Designing a minibinder against YbeY

A helical tyrosine, with lysines and an arginine on the neighboring turns, is the landmark of this site on the rRNA maturation RNase YbeY from Candidatus Berkelbacteria. Beside that helix runs a strand that mixes basic and hydrophobic residues. The binder is 64 residues long. All structures and binding effects here come from computation, and none is measured.

Target: MGCVKNCKRKTFVIRLKNLSTIKLDEKILYRFSKQIIDKSYHVEIIFVNKKKIKILNQKYRNLNQETDILTFTDEKKDSLHQIIICPEIAEKNSHQYNNNFEKELELLIFHGLQHIIGKHHL

Starting binder: VKLDDRTVRIDVDLGGRARLRARGDDPREDVERDFDSEDEAEDFAFDNFRHPTIEVYREEEPAR

The two are predicted to dock like this:
């Protein structure tokens, strides 16, 4: 009789929540995120419209402007880390950078995840 | 037809095989299914549920 239940740990959680009106391929974005982040992180990636991200940017950064991404993390690795992305702005930016939309979203996710990882290498 | 938003639990053994569990509002709507890999379980989740929240639990070998 082994102690099997104590050998399992919650090693990775990625939550994707699309609160925007833009249709997203959540499976592709999940797979991309999984390749980047350490198994021990808990990350929520939330897609919001322009109005919502502007409100969040004002509230937490004191900047009254739109942004494509906000990242919320702390020094505790097992905390829930959050990446907030505005896909409407990402789509607009994809045209400016000659990227397709899906690649722009992947770039934003990558930058958000790297920011979270960087906080835990200090 | 995709169903509803769900938390989907995936348990992965040391051999890489996966068991998916997703609870419904009614126990008769619960889903439990085995897959040869974690990736296949994840694909099933995204193909069959609206906006699934994936939680993965892995067996890990003790450090030597």
């Amino acid at each position: 009789m082994g102690c099997v239940k104590n050998c399992k740990r919650k090693t990775f959680v990625i939550r994707l929540k699309n609160l925007s009106t833009i249709k997203l391929d959540e499976k592709i974005l999940y797979r991309f995120s999984k390749q980047i982040i350490d198994k021990s992180y808990h990350v929520e990636i939330i897609f919001v419209n322009k109005k919502k991200i502007k409100i969040l940017n004002q509230k937490y950064r004191n900047l009254n402007q739109e942004t494509d991404i906000l990242t919320f993390t702390d020094e505790k690795k097992d905390s829930l880390h959050q990446i907030i992305i505005c896909p409407e702005i990402a789509e607009k930016n994809s045209h400016q950078y000659n990227n397709n939309f899906e690649k722009e979203l992947e770039l934003l996710i990558f930058h958000g995840l790297q920011h979270i990882i960087g906080k835990h290498h200090l | 037809v995709k169903l509803d938003d769900r938390t989907v639990r995936i348990d992965v053994d040391l051999g890489g095989r996966a068991r998916l569990r997703a609870r419904g509002d009614d126990p008769r709507e619960d889903v439990e299914r085995d897959f040869d890999s974690e990736d296949e379980a994840e694909d099933f989740a995204f193909d069959n549920f609206r906006h699934p929240t994936i939680e993965v639990y892995r067996e890990e070998e003790p450090a030597r």

Each trial puts substitutions into the template, meaning the best design so far, and is compared with it.

Trial 1. With D5E, F46L, T53I and R58L applied, predicted binding is greatly enhanced. The starting binder has no reliable docking arrangement, whereas this one does. Its loop residue E5 forms a salt bridge with target R15, and I53 lies against the same arginine. Binder L46, in helix 1, rests on target K27 and Y30. In strand 4, L58 pairs its backbone with target R9 and touches T11. Removing an arginine plausibly suits so basic a surface, but no single substitution can take the credit. This becomes the template.

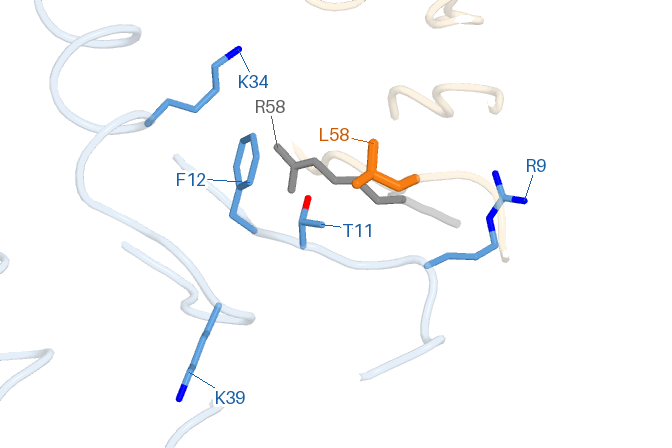
R58L near target R9, T11, F12, K34 and K39, with the old side chain gray, the new one orange and target residues blue. In every panel, a dashed line is a polar contact in that particular model; the text counts only contacts that most of the models share.

Trial 2. Introduced into the binder, H51N and E61P give a predicted affinity that is severely compromised. Like the histidine, N51 hydrogen bonds to target R15 through backbone and leans on K17, and it adds a bond to the backbone of N18. Position 61 has no lasting contact as either residue. The contacts do not explain the loss, though proline might constrain the chain just past strand 4.

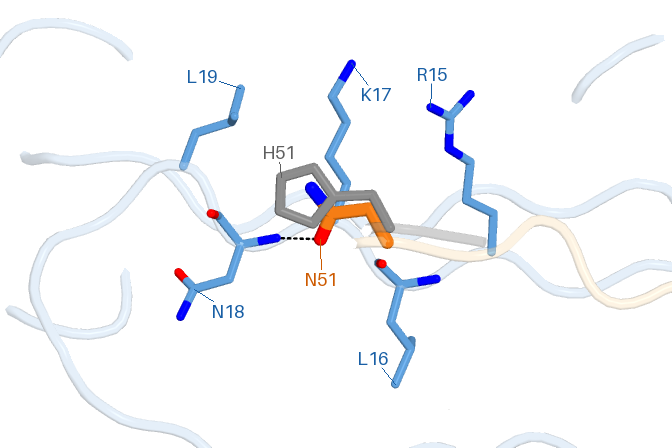
H51N beside target R15, L16, K17, N18 and L19.

Trial 3. L58F with E60W comes out far worse than the template in predicted binding. F58 lies against target K10 and F12 but lacks the leucine's backbone bond to R9. W60 only grazes target C7, K8 and R9, little more than the glutamate manages. The rings may disturb strand pairing while burying little in return.

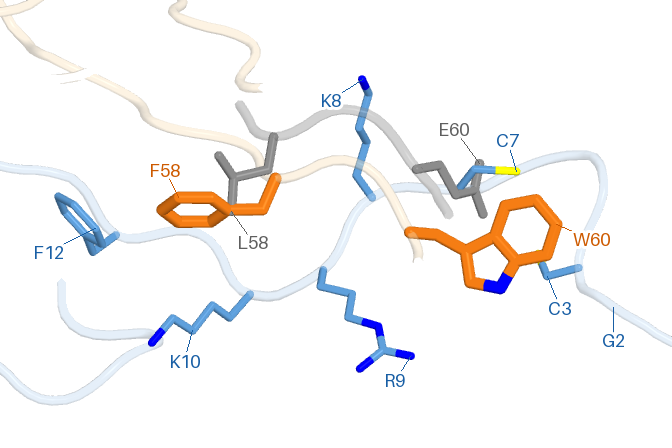
L58F and E60W with target G2, C3, C7, K8, R9, K10 and F12.

Trial 4. With E38I and P52I in place, binding is presumably much reduced, and the model no longer places the binder with confidence. In the template, E38 forms a salt bridge with target K34, which isoleucine cannot do. P52 only brushes target I14, R15 and L16, so any contribution it makes may lie in shaping the loop before strand 4.

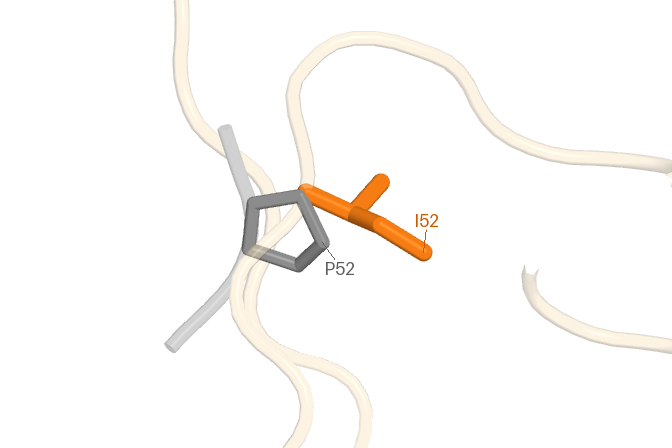
P52I, with no target residue close enough to be drawn.

Trial 5. H51S and L58Y give a lower predicted affinity. S51 keeps the histidine's contacts with target R15 and K17. Y58 touches target K39 but gives up the backbone bond to R9 and the contact with T11. Binder D39 gains a hydrogen bond to target R31, yet the lost strand pairing may matter more.

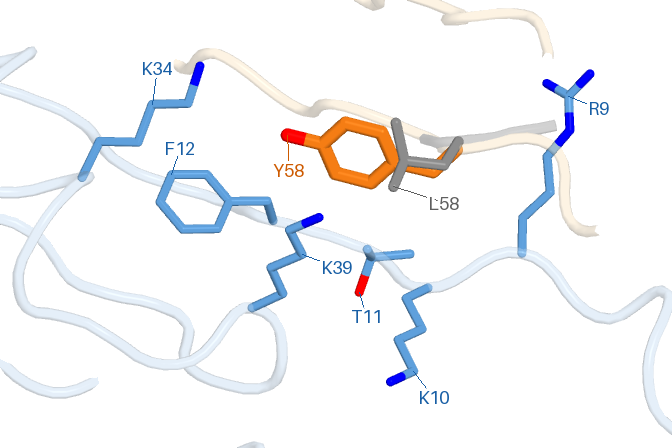
L58Y among target R9, K10, T11, F12, K34 and K39.

Trial 6. Set against the template, D43E with L58M is predicted to bind far worse. E43 preserves the aspartate's contact with target K27 and its salt bridge with R31. M58 pairs with the backbone of target K10 instead of R9 and leaves T11. These modest changes do not readily account for so large a drop.

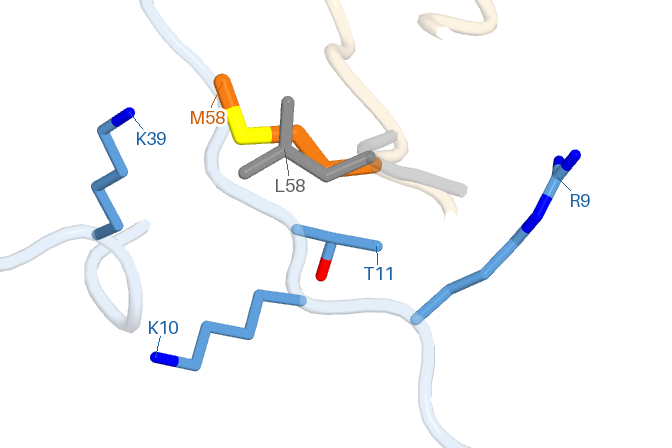
L58M near target R9, K10, T11 and K39.

Trial 7. With E42T and I53R applied, binding is presumably maintained. T42 still touches target Y30 but loses the glutamate's hydrogen bond to it and the salt bridge with K34. R53 lies along target V13 and R15, bringing like charges together. Meanwhile binder E60 gains a salt bridge with target K10, which may offset those costs. The template stays as it is.

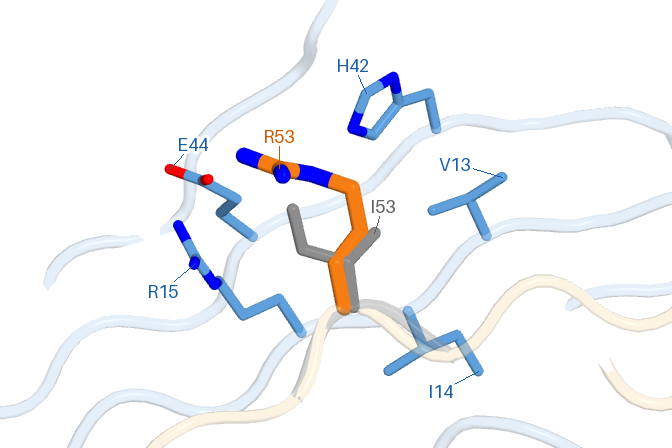
I53R with target V13, I14, R15, H42 and E44.

Trial 8. E38D and L46Y leave the predicted affinity badly compromised. D38 retains the salt bridge with target K34, and Y46 adds E26 to the leucine's partners, K27 and Y30. However, the binder shifts. Despite new hydrogen bonds from binder D39 and H51, its E5 and H51 lose their bonds to target R15, and D43 leaves K27. The tyrosine may be too bulky to sit between the helices.

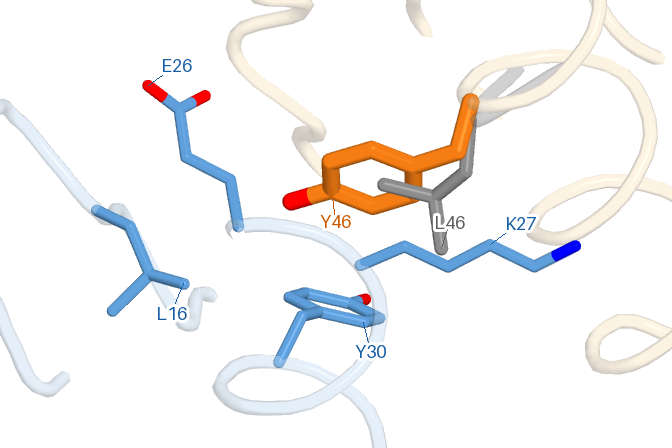
L46Y by target L16, E26, K27 and Y30, with the old binder laid onto the new pose.

Trial 9. H51N with Y57T comes out better than the template in predicted binding. N51 again adds a bond to the backbone of target N18. T57 keeps the tyrosine's contact with target R9 and trades K10 for a hydrogen bond to T11, and threonine generally suits strands. Elsewhere, binder L46 reaches target E26, E55 reaches T11 and E60 reaches K10. Both substitutions are carried forward. Since H51N also features in trial 2, E61P now looks the likelier cause of that loss.

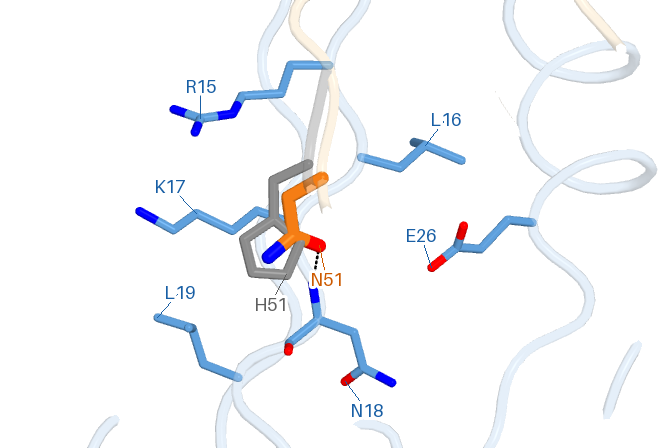
H51N with target R15, L16, K17, N18, L19 and E26.

Trial 10. With E38R, I54V, T57E and E60Q applied, expected binding is sharply reduced. R38 replaces salt bridges to target K34 and K39 with a positive charge next to K34. V54 preserves the backbone bond to target I14 and the contact with Y30. E57 loses the hydrogen bond to target T11, and Q60 loses both the backbone pairing with K8 and the salt bridge with K10. Repulsion and a loosened strand probably add up.

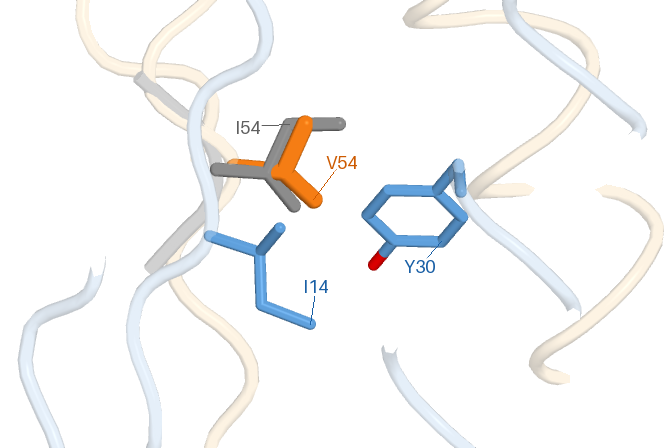
I54V next to target I14 and Y30.

Trial 11. Introduced together, D4G and R50E give an improved predicted affinity. Neither loop position holds a persistent contact with the target, before or after, but binder E5 gains a salt bridge with target K17. Glycine may free the neighboring E5 to reach it, and swapping arginine for glutamate may suit the basic site, though both explanations are inferences. The pair joins the template.

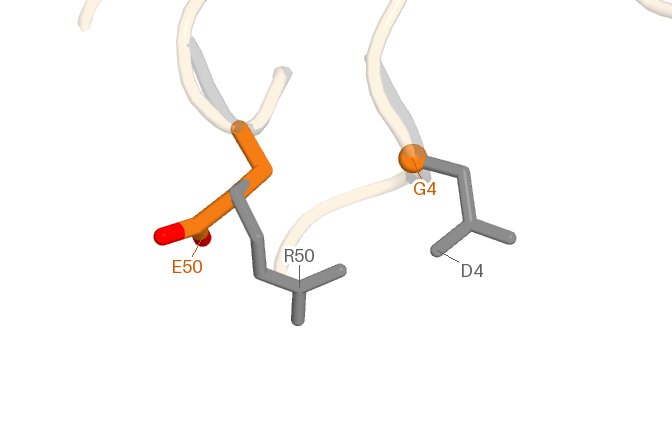
D4G and R50E, with no target residue near enough to be shown.

Trial 12. For P52R with L58F, the prediction is far worse binding, with no dependable placement of the binder. In the current template, L58 pairs with the backbone of target K10 and nestles against F12 and K39. Phenylalanine may crowd that spot, while R52 removes the loop's proline and adds positive charge near target R15. Both trials that replace P52 lose a reliable pose, although neither changes it alone.

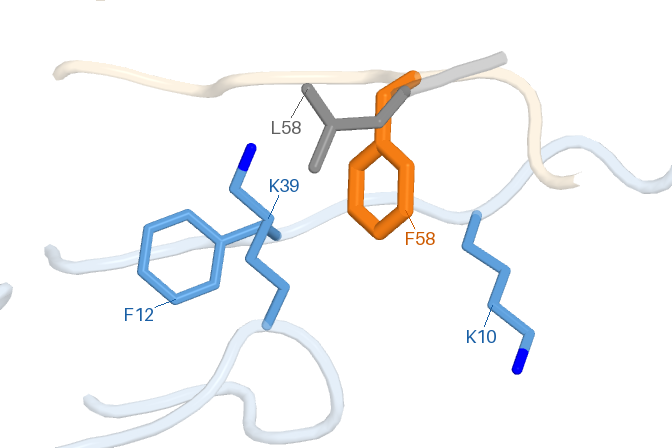
L58F beside target K10, F12 and K39.

Trial 13. With E38L, N51H, L58I and E60R applied, binding is presumably reduced. L38 only skims target K34, and H51 lacks the bond to N18. I58 and R60 keep their backbone pairing, but I58 leaves target F12 and K39, and R60 loses the salt bridge with K10. Binder P62 gains a contact with target C7. Backbone pairing alone seems unable to make up for the missing side-chain contacts.

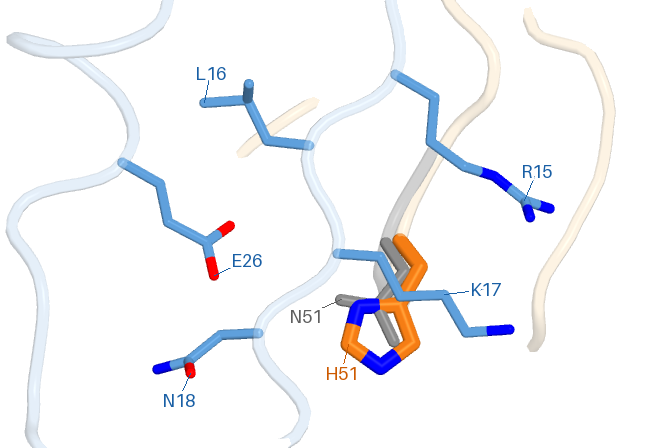
N51H near target R15, L16, K17, N18 and E26.

Trial 14. D39E and L58D give a predicted affinity that is compromised. E39 holds on to target R31 but drops the salt bridge with K34. D58 keeps the backbone bond to target K10 and, along with binder E38, forms a salt bridge with K39, but it no longer touches F12. Extra charge pairing apparently does not repay these losses.

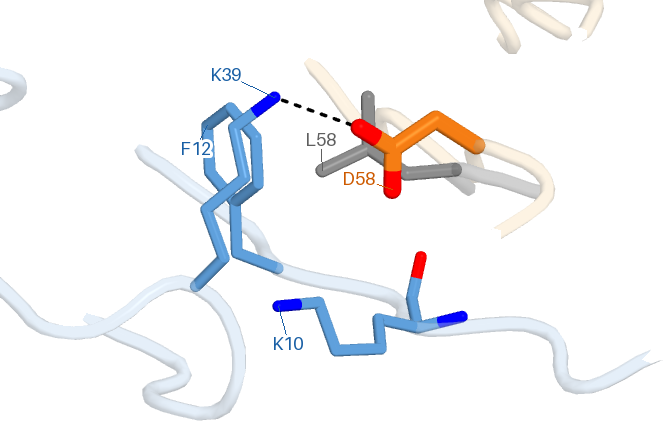
L58D with target K10, F12 and K39.

Trial 15. Against the template, the combination of D43S, V56A, L58A and E60D is predicted to bind far worse, and its docking is uncertain. S43 cannot form the aspartate's salt bridge with target R31. The alanines strip away side chains that cover target F12, and D60 has less reach toward K10 than glutamate. Helix and strand are probably weakened together.

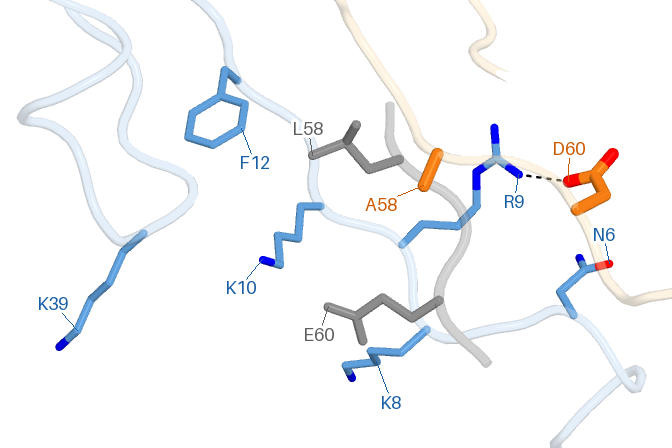
L58A and E60D with target N6, K8, R9, K10, F12 and K39.

Trial 16. With D43Y and N51T applied, modelled binding is greatly reduced. Y43 still touches target K27 but has no salt bridge with R31, and binder D39 loses its hold on R31 too. T51 stays against target K17 without the hydrogen bonds to R15 and N18. Polar anchors thus disappear from both helix and loop, which likely explains the drop.

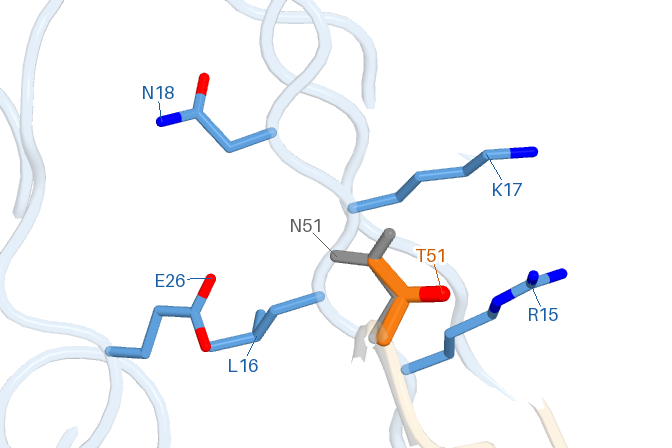
N51T beside target R15, L16, K17, N18 and E26.

Trial 17. E42F and N51R give a much poorer predicted affinity, and the binder adopts a different pose. F42 trades the glutamate's polar bonds with target Y30 and K34 for packing against L16, E26, K27 and Y30. R51 bonds to the backbone of target N18 and S20 but leaves R15 and K17. The larger side chains may not fit the template's arrangement.

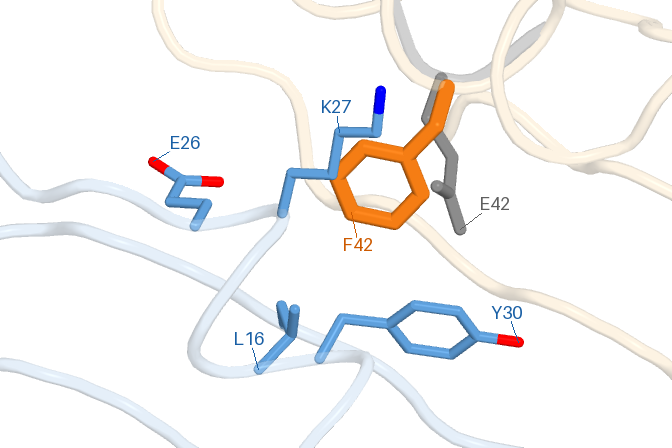
E42F near target L16, E26, K27 and Y30, with the old binder superposed on the new pose.

Trial 18. E5L with N51S comes out worse than the template in predicted binding. L5 touches target R15 but cannot reproduce the salt bridges with R15 and K17. S51 keeps the contacts with those residues and loses the bond to target N18. Either polar loss could contribute.

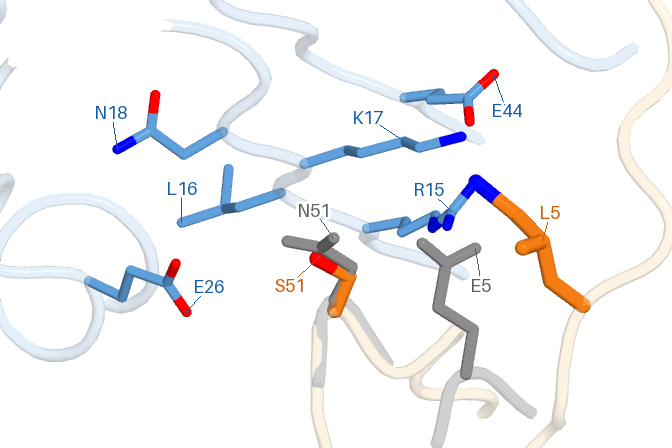
N51S and E5L with target R15, L16, K17, N18, E26 and E44.

Trial 19. With D39Y, D47W, N51I and A63I applied, binding is presumably far weaker, and no trustworthy complex emerges. The aromatic rings replace aspartates that pair with target R31 and K34 (binder D39) and with K27 (binder D47). I51 has no polar side chain to offer target N18, and position 63 has no stable contact in the template. Losing so much charge complementarity is a plausible cause.

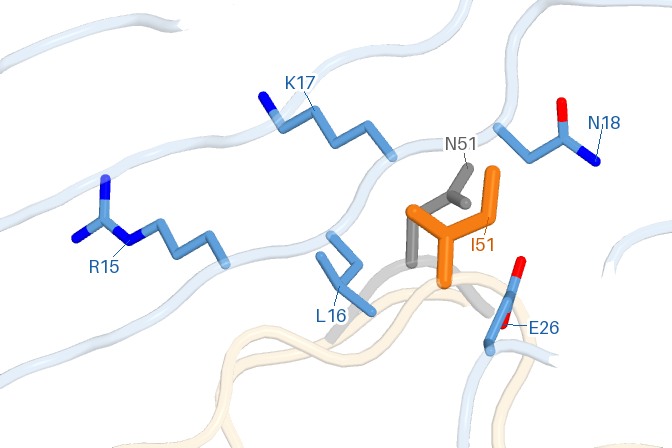
N51I among target R15, L16, K17, N18 and E26.

The best design overall is the one from trial 11, which carries D4G, D5E, F46L, R50E, H51N, T53I, Y57T and R58L. It has a confidently modelled interface and is predicted to bind far better than the starting binder.

Final binder: VKLGERTVRIDVDLGGRARLRARGDDPREDVERDFDSEDEAEDFALDNFENPIIEVTLEEEPAR

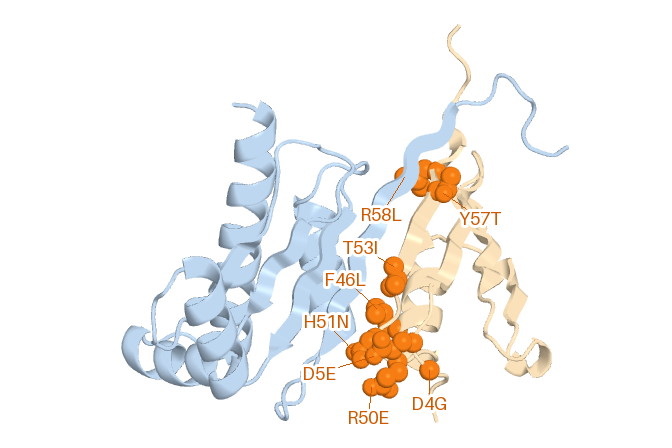
The final complex, with the target pale blue, the binder pale orange and side chains that differ from the start as orange spheres.

Every trial combines substitutions, so the preferences at individual positions are inferences. The predictions favor a binder strand paired edge to edge with the target's, with binder I54, V56, L58 and E60 bonding to the backbones of target I14, F12, K10 and K8. Medium-sized aliphatic side chains at 56 and 58 cover target F12, and no variant that replaces L58 matches its template. Threonine at 57 bonds to target T11, and glutamate at 60 pairs with K10.

They also favor an acidic helix, with binder E38, D39, D43 and D47 meeting target K27, R31 and K34, and leucine at 46 against Y30. Binder E42 and I53 seem more negotiable, since T42 with R53 is tolerated. In the loops, the preferred residues are glutamate at 5 for target R15 and K17, asparagine at 51 for the backbone of N18, and proline at 52.

What the predictions suggest avoiding is aromatic bulk at binder positions 42, 46 and 58, proline at 61, and the replacement of acids that face the target's lysines and arginines with hydrophobic or basic residues.